Minibinder variants against an HTH LytTR-type domain

The target was an HTH LytTR-type domain-containing protein from Secundilactobacillus; the sequence used may represent just one domain. Its site spanned helices, strands and loops, and was rich in arginine, serine and tyrosine.

Target sequence: MNILFNIAQRFTEPMITINASEKTPDLVTLAVSIDRLVNQTTLIGYQQEQRIVVPLYRVIRFYTQSRVVMCETADGVYRMRERLYELRDRLSGVSFIAISSSEIVSKTAIESFSLTKQGSYQIHLITGDATYTSRRYMKNIREAFLK

Starting 94-residue minibinder: NEEELPLPDSIPEVVDYLFDAAEEFGNAVAQGDERAAERKARQVLLAYRELERFAGEGQAIRAVERFMRDEEVEDPDFYLRQIRNGRRAAEELQ

Predicted complex (target, then binder):
Amino acid sequence: MNILFNIAQRFTEPMITINASEKTPDLVTLAVSIDRLVNQTTLIGYQQEQRIVVPLYRVIRFYTQSRVVMCETADGVYRMRERLYELRDRLSGVSFIAISSSEIVSKTAIESFSLTKQGSYQIHLITGDATYTSRRYMKNIREAFLK
Amino acid sequence: NEEELPLPDSIPEVVDYLFDAAEEFGNAVAQGDERAAERKARQVLLAYRELERFAGEGQAIRAVERFMRDEEVEDPDFYLRQIRNGRRAAEELQ
């Protein structure tokens, strides 16, 4: 695998891209390892009043439920003290995609998406669950996954 | 959540939530899902009232129109119509 630098003033934030003919398990493992190395951000979540350290790379999505922001991982769902807009401002465009005013999803947690009759996307998560974009957020999916 | 307003921190965020609630109301009506339509109508009304709290009484529609202009929102009449219909539906439930 070749490693190249592309340095120009037009790049306001650095980005890592893996160029390959197919998405192999080895490349997925590499992407996760890189994410850990460069994005060792942790969050504090709450479960049964206990503070839990949640590594950002383990997060599937954040969503609003009963005026509380929830953080979903494979290991559980945790309550957040941050507001969704704070998480959106910090995380969108990097490793997460906002799909509605009430939900942001990890880019790597999206398995597929399809157009509904109502004109939005249904998003299929690697968990087997599905969720939906609102109309105004469909462009975020297109920009992240289509040219 | 069905009847709860997220905790927005600004006028644009409240309008953002209002638009999603209005869209979901219209979808529920089109599908004939009366329970969902009632839940979403209540969310529309709650978001609209919160918008008036931030923007000032009588100023919610102007704030919506400014947001739609600034964000170049597609199909602005759709959102205005669904907000109006959702508010009316929620007020009739009270």
């Amino acid at each position: 695998m070749n490693i190249l630098f592309n340095i120009a003033q037009r790049f306001t934030e650095p980005m890592i891209t893996i160029n390959a003919s197919e998405k192999t398990p080895d490349l997925v493992t590499l992407a996760v390892s890189i994410d850990r190395l460069v994005n060792q951000t942790t969050l504090i979540g709450y479960q049964q009043e206990q503070r839990i350290v949640v590594p950002l790379y383990r997060v599937i999505r954040f969503y609003t439920q009963s005026r509380v922001v929830m953080c979903e991982t494979a290991d559980g769902v945790y309550r957040m003290r941050e507001r969704l807009y704070e998480l959106r401002d910090r995380l969108s465009g990097v490793s997460f995609i906002a799909i509605s005013s009430s939900e942001i999803v990890s880019k790597t947690a999206i398995e597929s998406f399809s157009l509904t009759k109502q004109g939005s996307y249904q998003i299929h998560l690697i968990t087997g669950d599905a969720t939906y974009t609102s109309r105004r957020y469909m462009k975020n999916i297109r920009e992240a996954f289509l040219k | 959540n069905e009847e709860e307003l997220p905790l927005p921190d600004s006028i644009p965020e409240v309008v953002d939530y209002l638009f999603d609630a209005a869209e979901e109301f219209g979808n529920a009506v089109a599908q004939g899902d009366e329970r969902a339509a009632e839940r979403k109508a209540r969310q529309v009304l709650l978001a609209y009232r919160e918008l008036e709290r931030f923007a000032g009484e009588g100023q919610a529609i102007r704030a919506v129109e400014r947001f739609m202009r600034d964000e170049e929102v597609e199909d602005p009449d759709f959102y205005l119509r669904q907000i109006r219909n959702g508010r009316r539906a929620a007020e009739e439930l009270q």

Every structure and binding outcome here was computed, and nothing was measured. In the starting model, the binder's N-terminal loop ran past target T64, S66, R67, R83 and Y85. Helix 1 lay against target S101, Q118 and the stretch from S134 to Y137, while helix 4 met target R135 and R136. Each candidate was compared with the parent sequence, meaning the best design up to that point. Residues belong to the binder unless marked as the target's.

The first candidate carried N1H, and predicted binding was essentially unchanged. N1, at the tip of the loop, had no stable contact, and histidine only grazed target T64 and Q65, apparently too lightly to matter. The starting design remained the parent sequence.

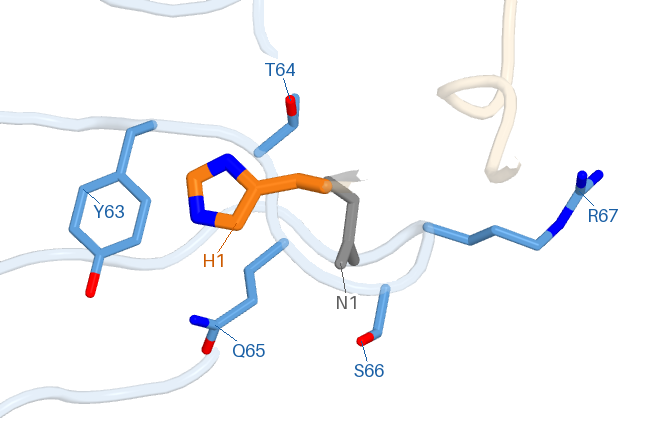
N1H near target Y63 to R67, with the old side chain in gray, the new one in orange and target residues in blue. The close-ups each come from a single predicted structure, whose polar contacts are dashed; some don't hold up in repeat predictions, and the text doesn't count them.

L5Y and F78W together reduced predicted binding. L5 had hydrogen-bonded to target R67 through its backbone, and F78 in helix 4 had rested against target R135. The candidate could not be placed reliably on the target. Either larger ring may have fitted poorly, but their effects could not be separated, and both were dropped.

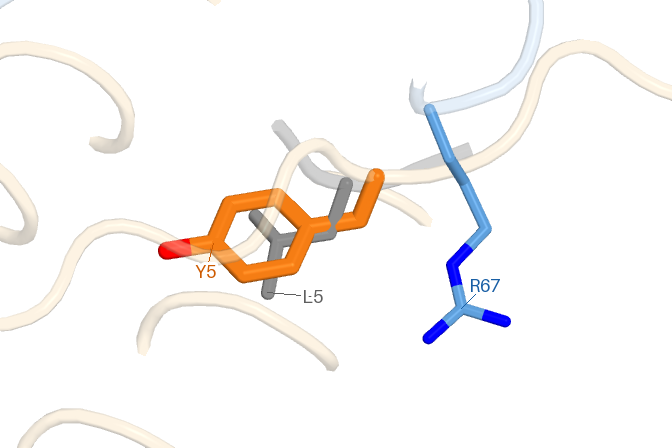
L5Y shown with target R67.

P8F had a large positive predicted effect. The loop proline had made no lasting contact, and phenylalanine only brushed target R83, so direct contacts did not explain the size of the gain. Proline restricts the backbone and lacks an amide hydrogen, and replacing it may have let the loop settle better against the target. This candidate became the parent sequence.

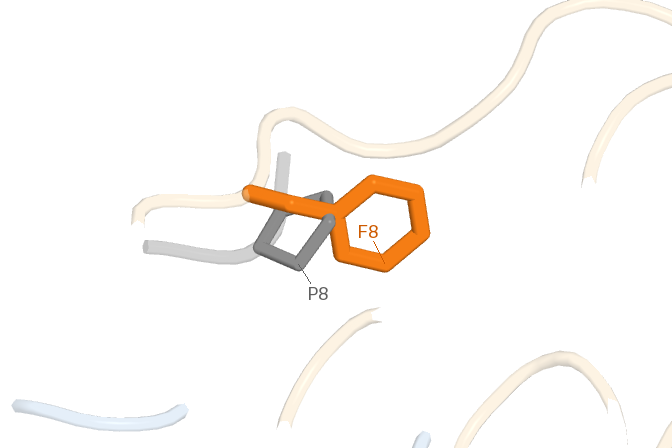
P8F, with no target residue close enough to be drawn.

With N1Y and N27Q, predicted binding was sharply reduced. In the new parent sequence, the backbone of N1 hydrogen-bonded to target S66, whereas tyrosine held no contact. In helix 1, the longer glutamine leaned on target Q118 much as N27 had. The lost bond may have contributed, but neither mutation was isolated, and neither was kept.

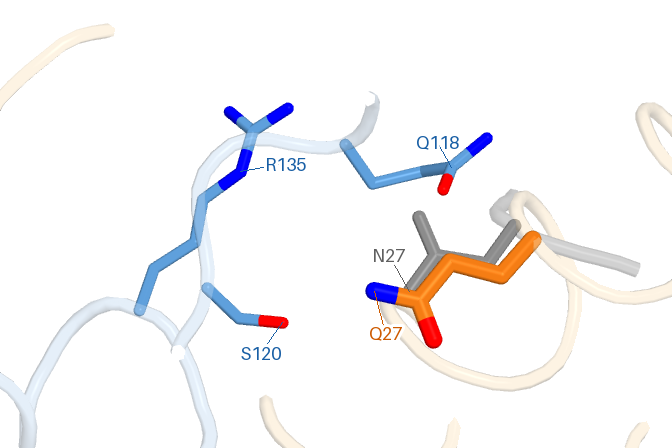
N27Q with target Q118, S120 and R135.

The pair L7E and E92D had a negative predicted effect. L7 had lain against target R67 and R83; glutamate kept only R83, and nearby D9 lost its hydrogen bond and packing with target Y85. Position 92 in helix 4 made no stable contact with either side chain. This suggested that a nonpolar side chain at position 7 suited the arginines better than an opposite charge, although E92D could not be excluded as a cause. The parent sequence stood.

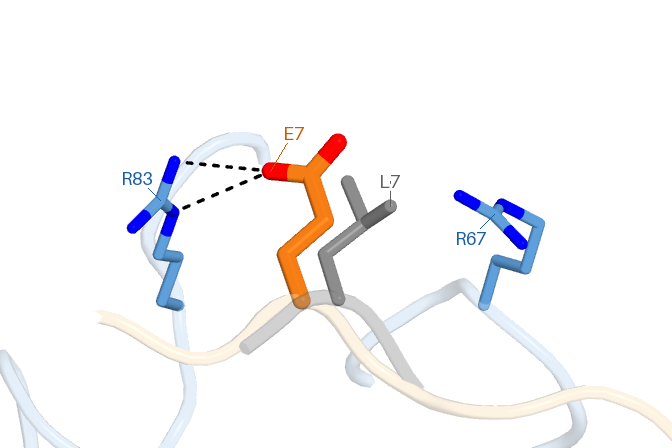
L7E beside target R67 and R83.

Combining E23L with Y79N greatly reduced predicted binding. E23 in helix 1 had contacted target S134 and R135 and hydrogen-bonded to the latter's backbone, while Y79 in helix 4 lay against target R136. No dependable arrangement of the complex emerged. A leucine side chain cannot accept that hydrogen bond, and asparagine lacks tyrosine's broad face, so either loss could have mattered. Both mutations were discarded.

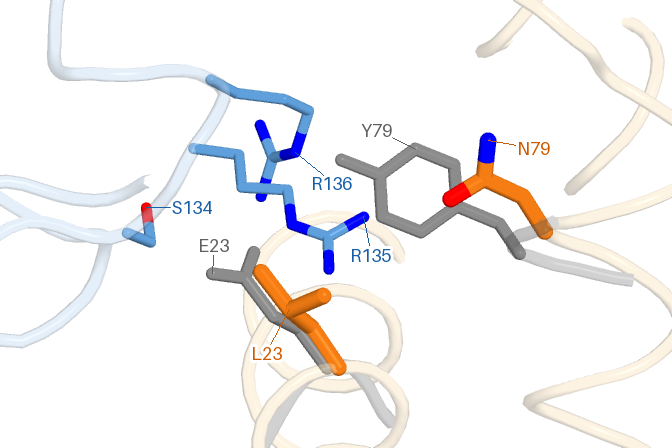
E23L and Y79N laid onto the parent sequence's pose, with target S134, R135 and R136.

For P6R with F19W, the predicted effect was strongly negative. P6 had sat against target T64, and F19 in helix 1 against target R136. The candidate's position on the target was uncertain. Arginine would bring positive charge near target R67, and tryptophan might crowd target R136, but both explanations remained inferences. The pair was not kept.

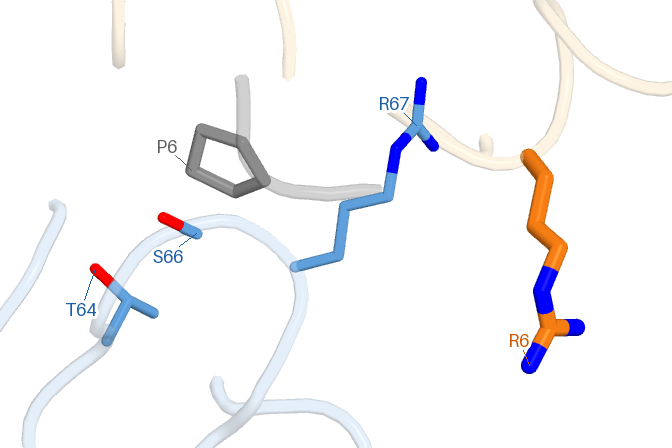
P6R overlaid on the parent sequence's pose, with target T64, S66 and R67.

D16T and D20L, a turn apart on helix 1, reduced predicted binding by a wide margin. D16 had formed salt bridges with target R88 and R136 and a hydrogen bond with target Y137. D20 had also paired with target R136 and hydrogen-bonded to target S101 and S134. Without these carboxylates the model found no convincing binding mode, plausibly because a charged, polar patch had lost its partners. Both aspartates stayed.

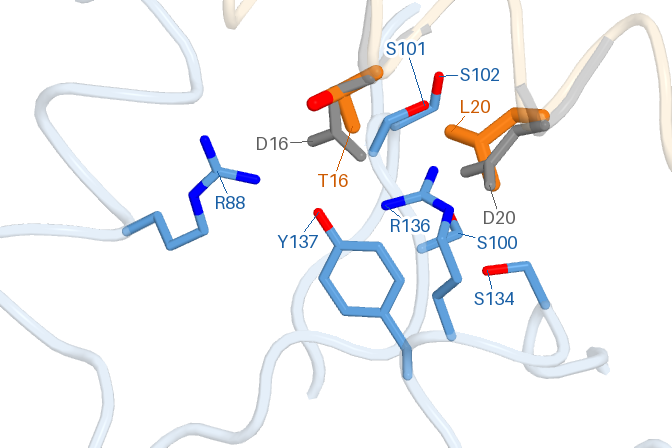
D16T and D20L laid onto the parent sequence's pose, among target R88, S101, S134, R136 and Y137.

E3N left predicted binding about the same. Neither glutamate nor asparagine engaged the target consistently from this loop position, so the charge seemed to matter little. The parent sequence was retained.

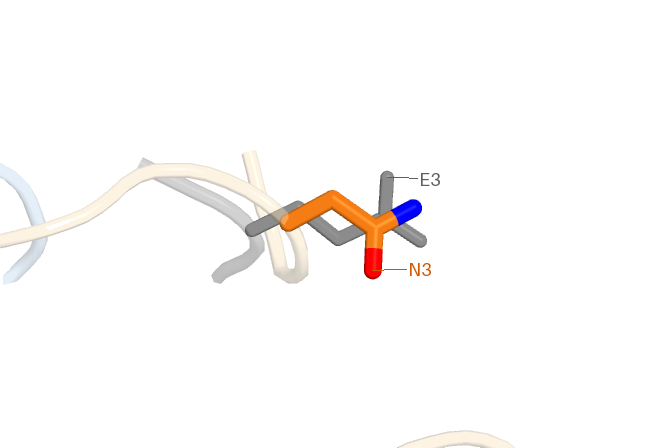
E3N, with no target residue near enough to appear.

The next candidate paired E3N with F19L, and predicted binding improved. N3 again made no stable contact. Leucine rested on target R136 as phenylalanine had, and V73, in a binder loop, now reached that arginine too. Since E3N alone had been neutral, F19L was the likelier source of the gain; a smaller side chain may have made room for V73. Both mutations entered the parent sequence.

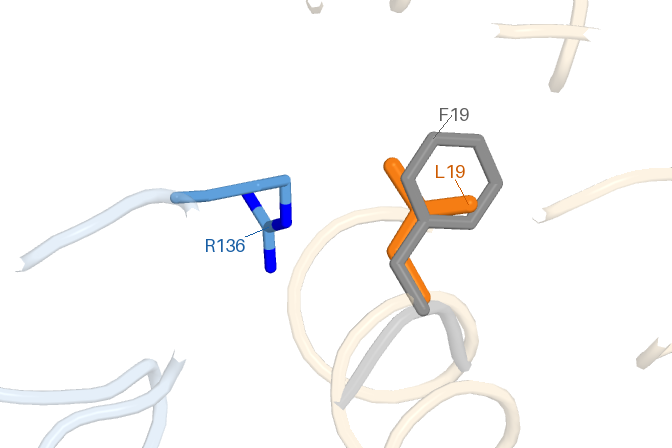
F19L next to target R136.

D16A had a large negative predicted effect. Alanine preserved the backbone hydrogen bond to target R136, but gave up the salt bridges to target R88 and R136, the hydrogen bond to target Y137, and the packing against target S101 and Y137. This single mutation pointed to the aspartate side chain itself as important, since the backbone contact was evidently not enough. D16 was kept.

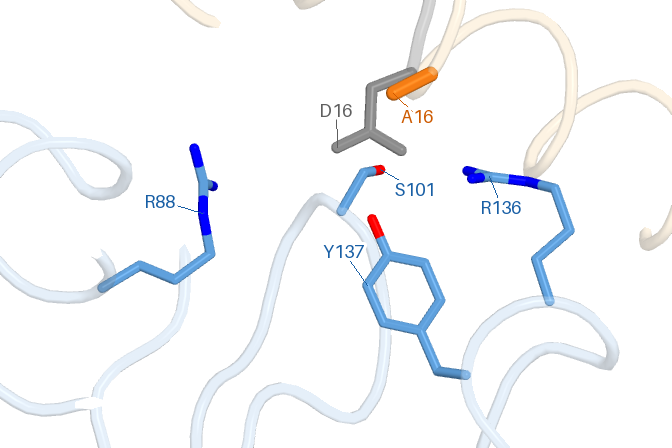
D16A with target R88, S101, R136 and Y137.

Introducing E24F and Q82N improved predicted binding. E24 in helix 1 had lacked a regular partner, while phenylalanine settled against target T133 and S134. Position 82 in helix 4 stayed out of contact. Elsewhere, D20 gained packing with target S134 and N3 with target R67, while N1 lost its bond to target S66. The ring probably helped by extending the contact surface, though it was not tested apart from Q82N. Both were carried forward.

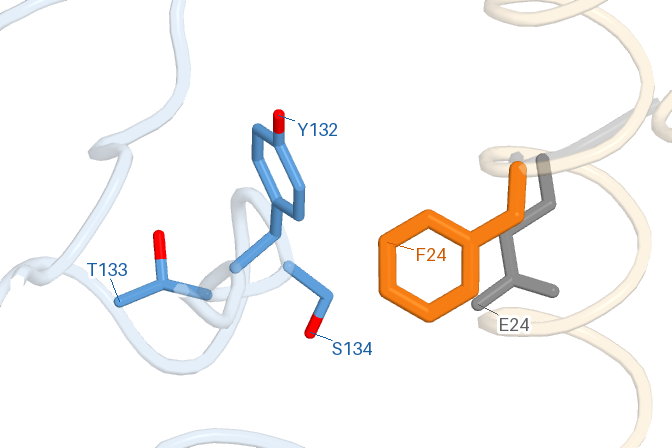
E24F alongside target Y132, T133 and S134.

F24E with N27F strongly reduced predicted binding. Returning to glutamate removed the contacts of position 24 with target T133 and S134. F27 still touched target Q118 and also reached target R135, but F78 lost its hold on that arginine and D20 no longer packed against target S134. A ring at position 27 apparently did not substitute for one at 24, and may have displaced F78. The parent sequence was left as it was.

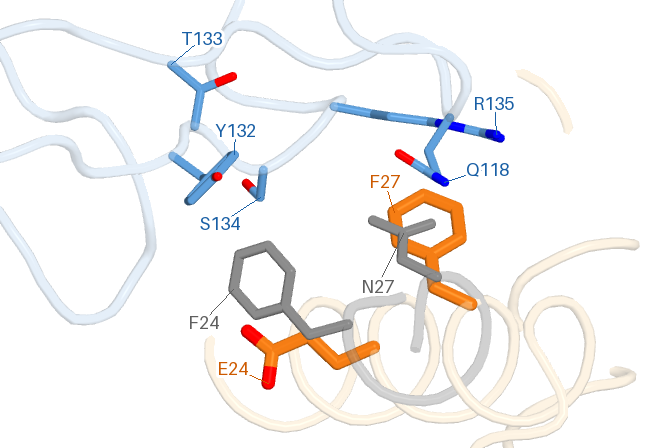
N27F and F24E with target Q118 and Y132 to R135.

The predicted effect of L7Q plus E23Y was negative. L7 had packed against target R67 and made a backbone hydrogen bond to target R83, but glutamine only skimmed them. Tyrosine kept the packing of E23 and traded its bond to the backbone of target R135 for bonds to target S120 and the backbone of target Q118. D9 shifted its packing from target Y85 to R83. The new bonds evidently did not offset the losses, whichever mutation was responsible, and the pair was dropped.

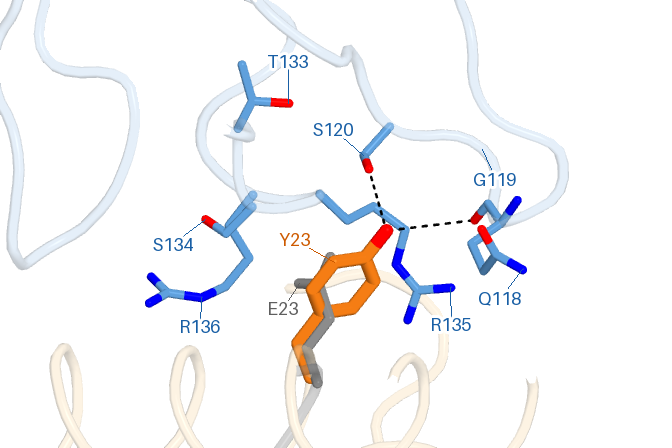
E23Y with target Q118 to S120 and T133 to R136.

D20L on its own greatly reduced predicted binding. D20 had linked target S101, S134 and R136 through hydrogen bonds and a salt bridge, and with leucine the complex could not be modelled with confidence. Leucine is branched like aspartate but has no charge or polar side-chain atoms, which suggested that this position depended on polar chemistry. The mutation was rejected.

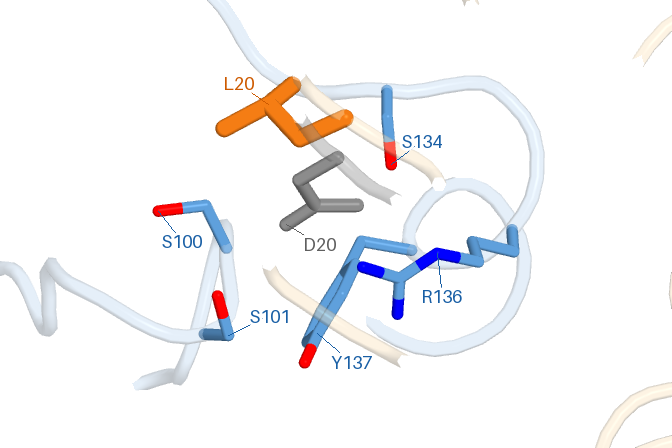
D20L among target S100, S101, S134, R136 and Y137.

The best design overall carried E3N, P8F, F19L, E24F and Q82N, and its predicted binding was greatly improved over the start, with a confidently modelled interface.

Final sequence: NENELPLFDSIPEVVDYLLDAAEFFGNAVAQGDERAAERKARQVLLAYRELERFAGEGQAIRAVERFMRDEEVEDPDFYLRNIRNGRRAAEELQ

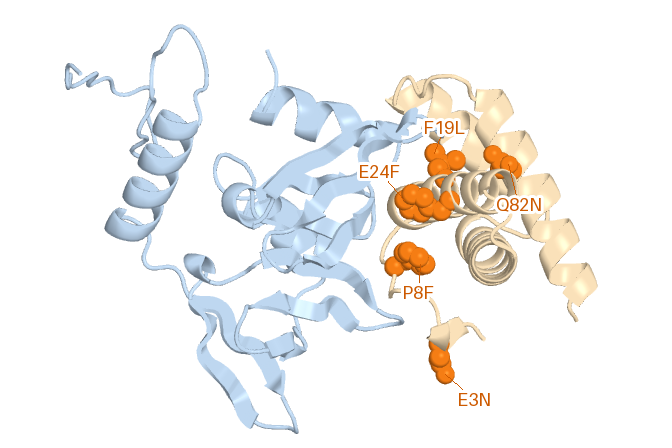
The whole final complex, with the target in pale blue, the binder in pale orange and side chains that differ from the start as orange spheres.

For this target, the predictions favored an acidic core on helix 1: D16 facing target R136 and Y137, and D20 facing target S101, S134 and R136. These had the clearest support, because a nonpolar replacement at either position alone was very costly. Around them, the preferred design used E23 to bond to the backbone of target R135, leucine at 19 against target R136, and an aromatic ring at 24 over target T133 and S134. F78 and Y79 covered target R135 and R136. In the N-terminal loop, the predictions favored leucine at 7 beside target R67 and, strongly, phenylalanine over proline at 8, with D9 engaging target R83 and Y85.

The main thing to avoid was removing either central carboxylate. On the weaker evidence of paired mutations, the predictions also disfavored polar residues at 7, arginine at 6, leucine or tyrosine at 23, asparagine at 79, and larger side chains at 5, 19, 27 and 78.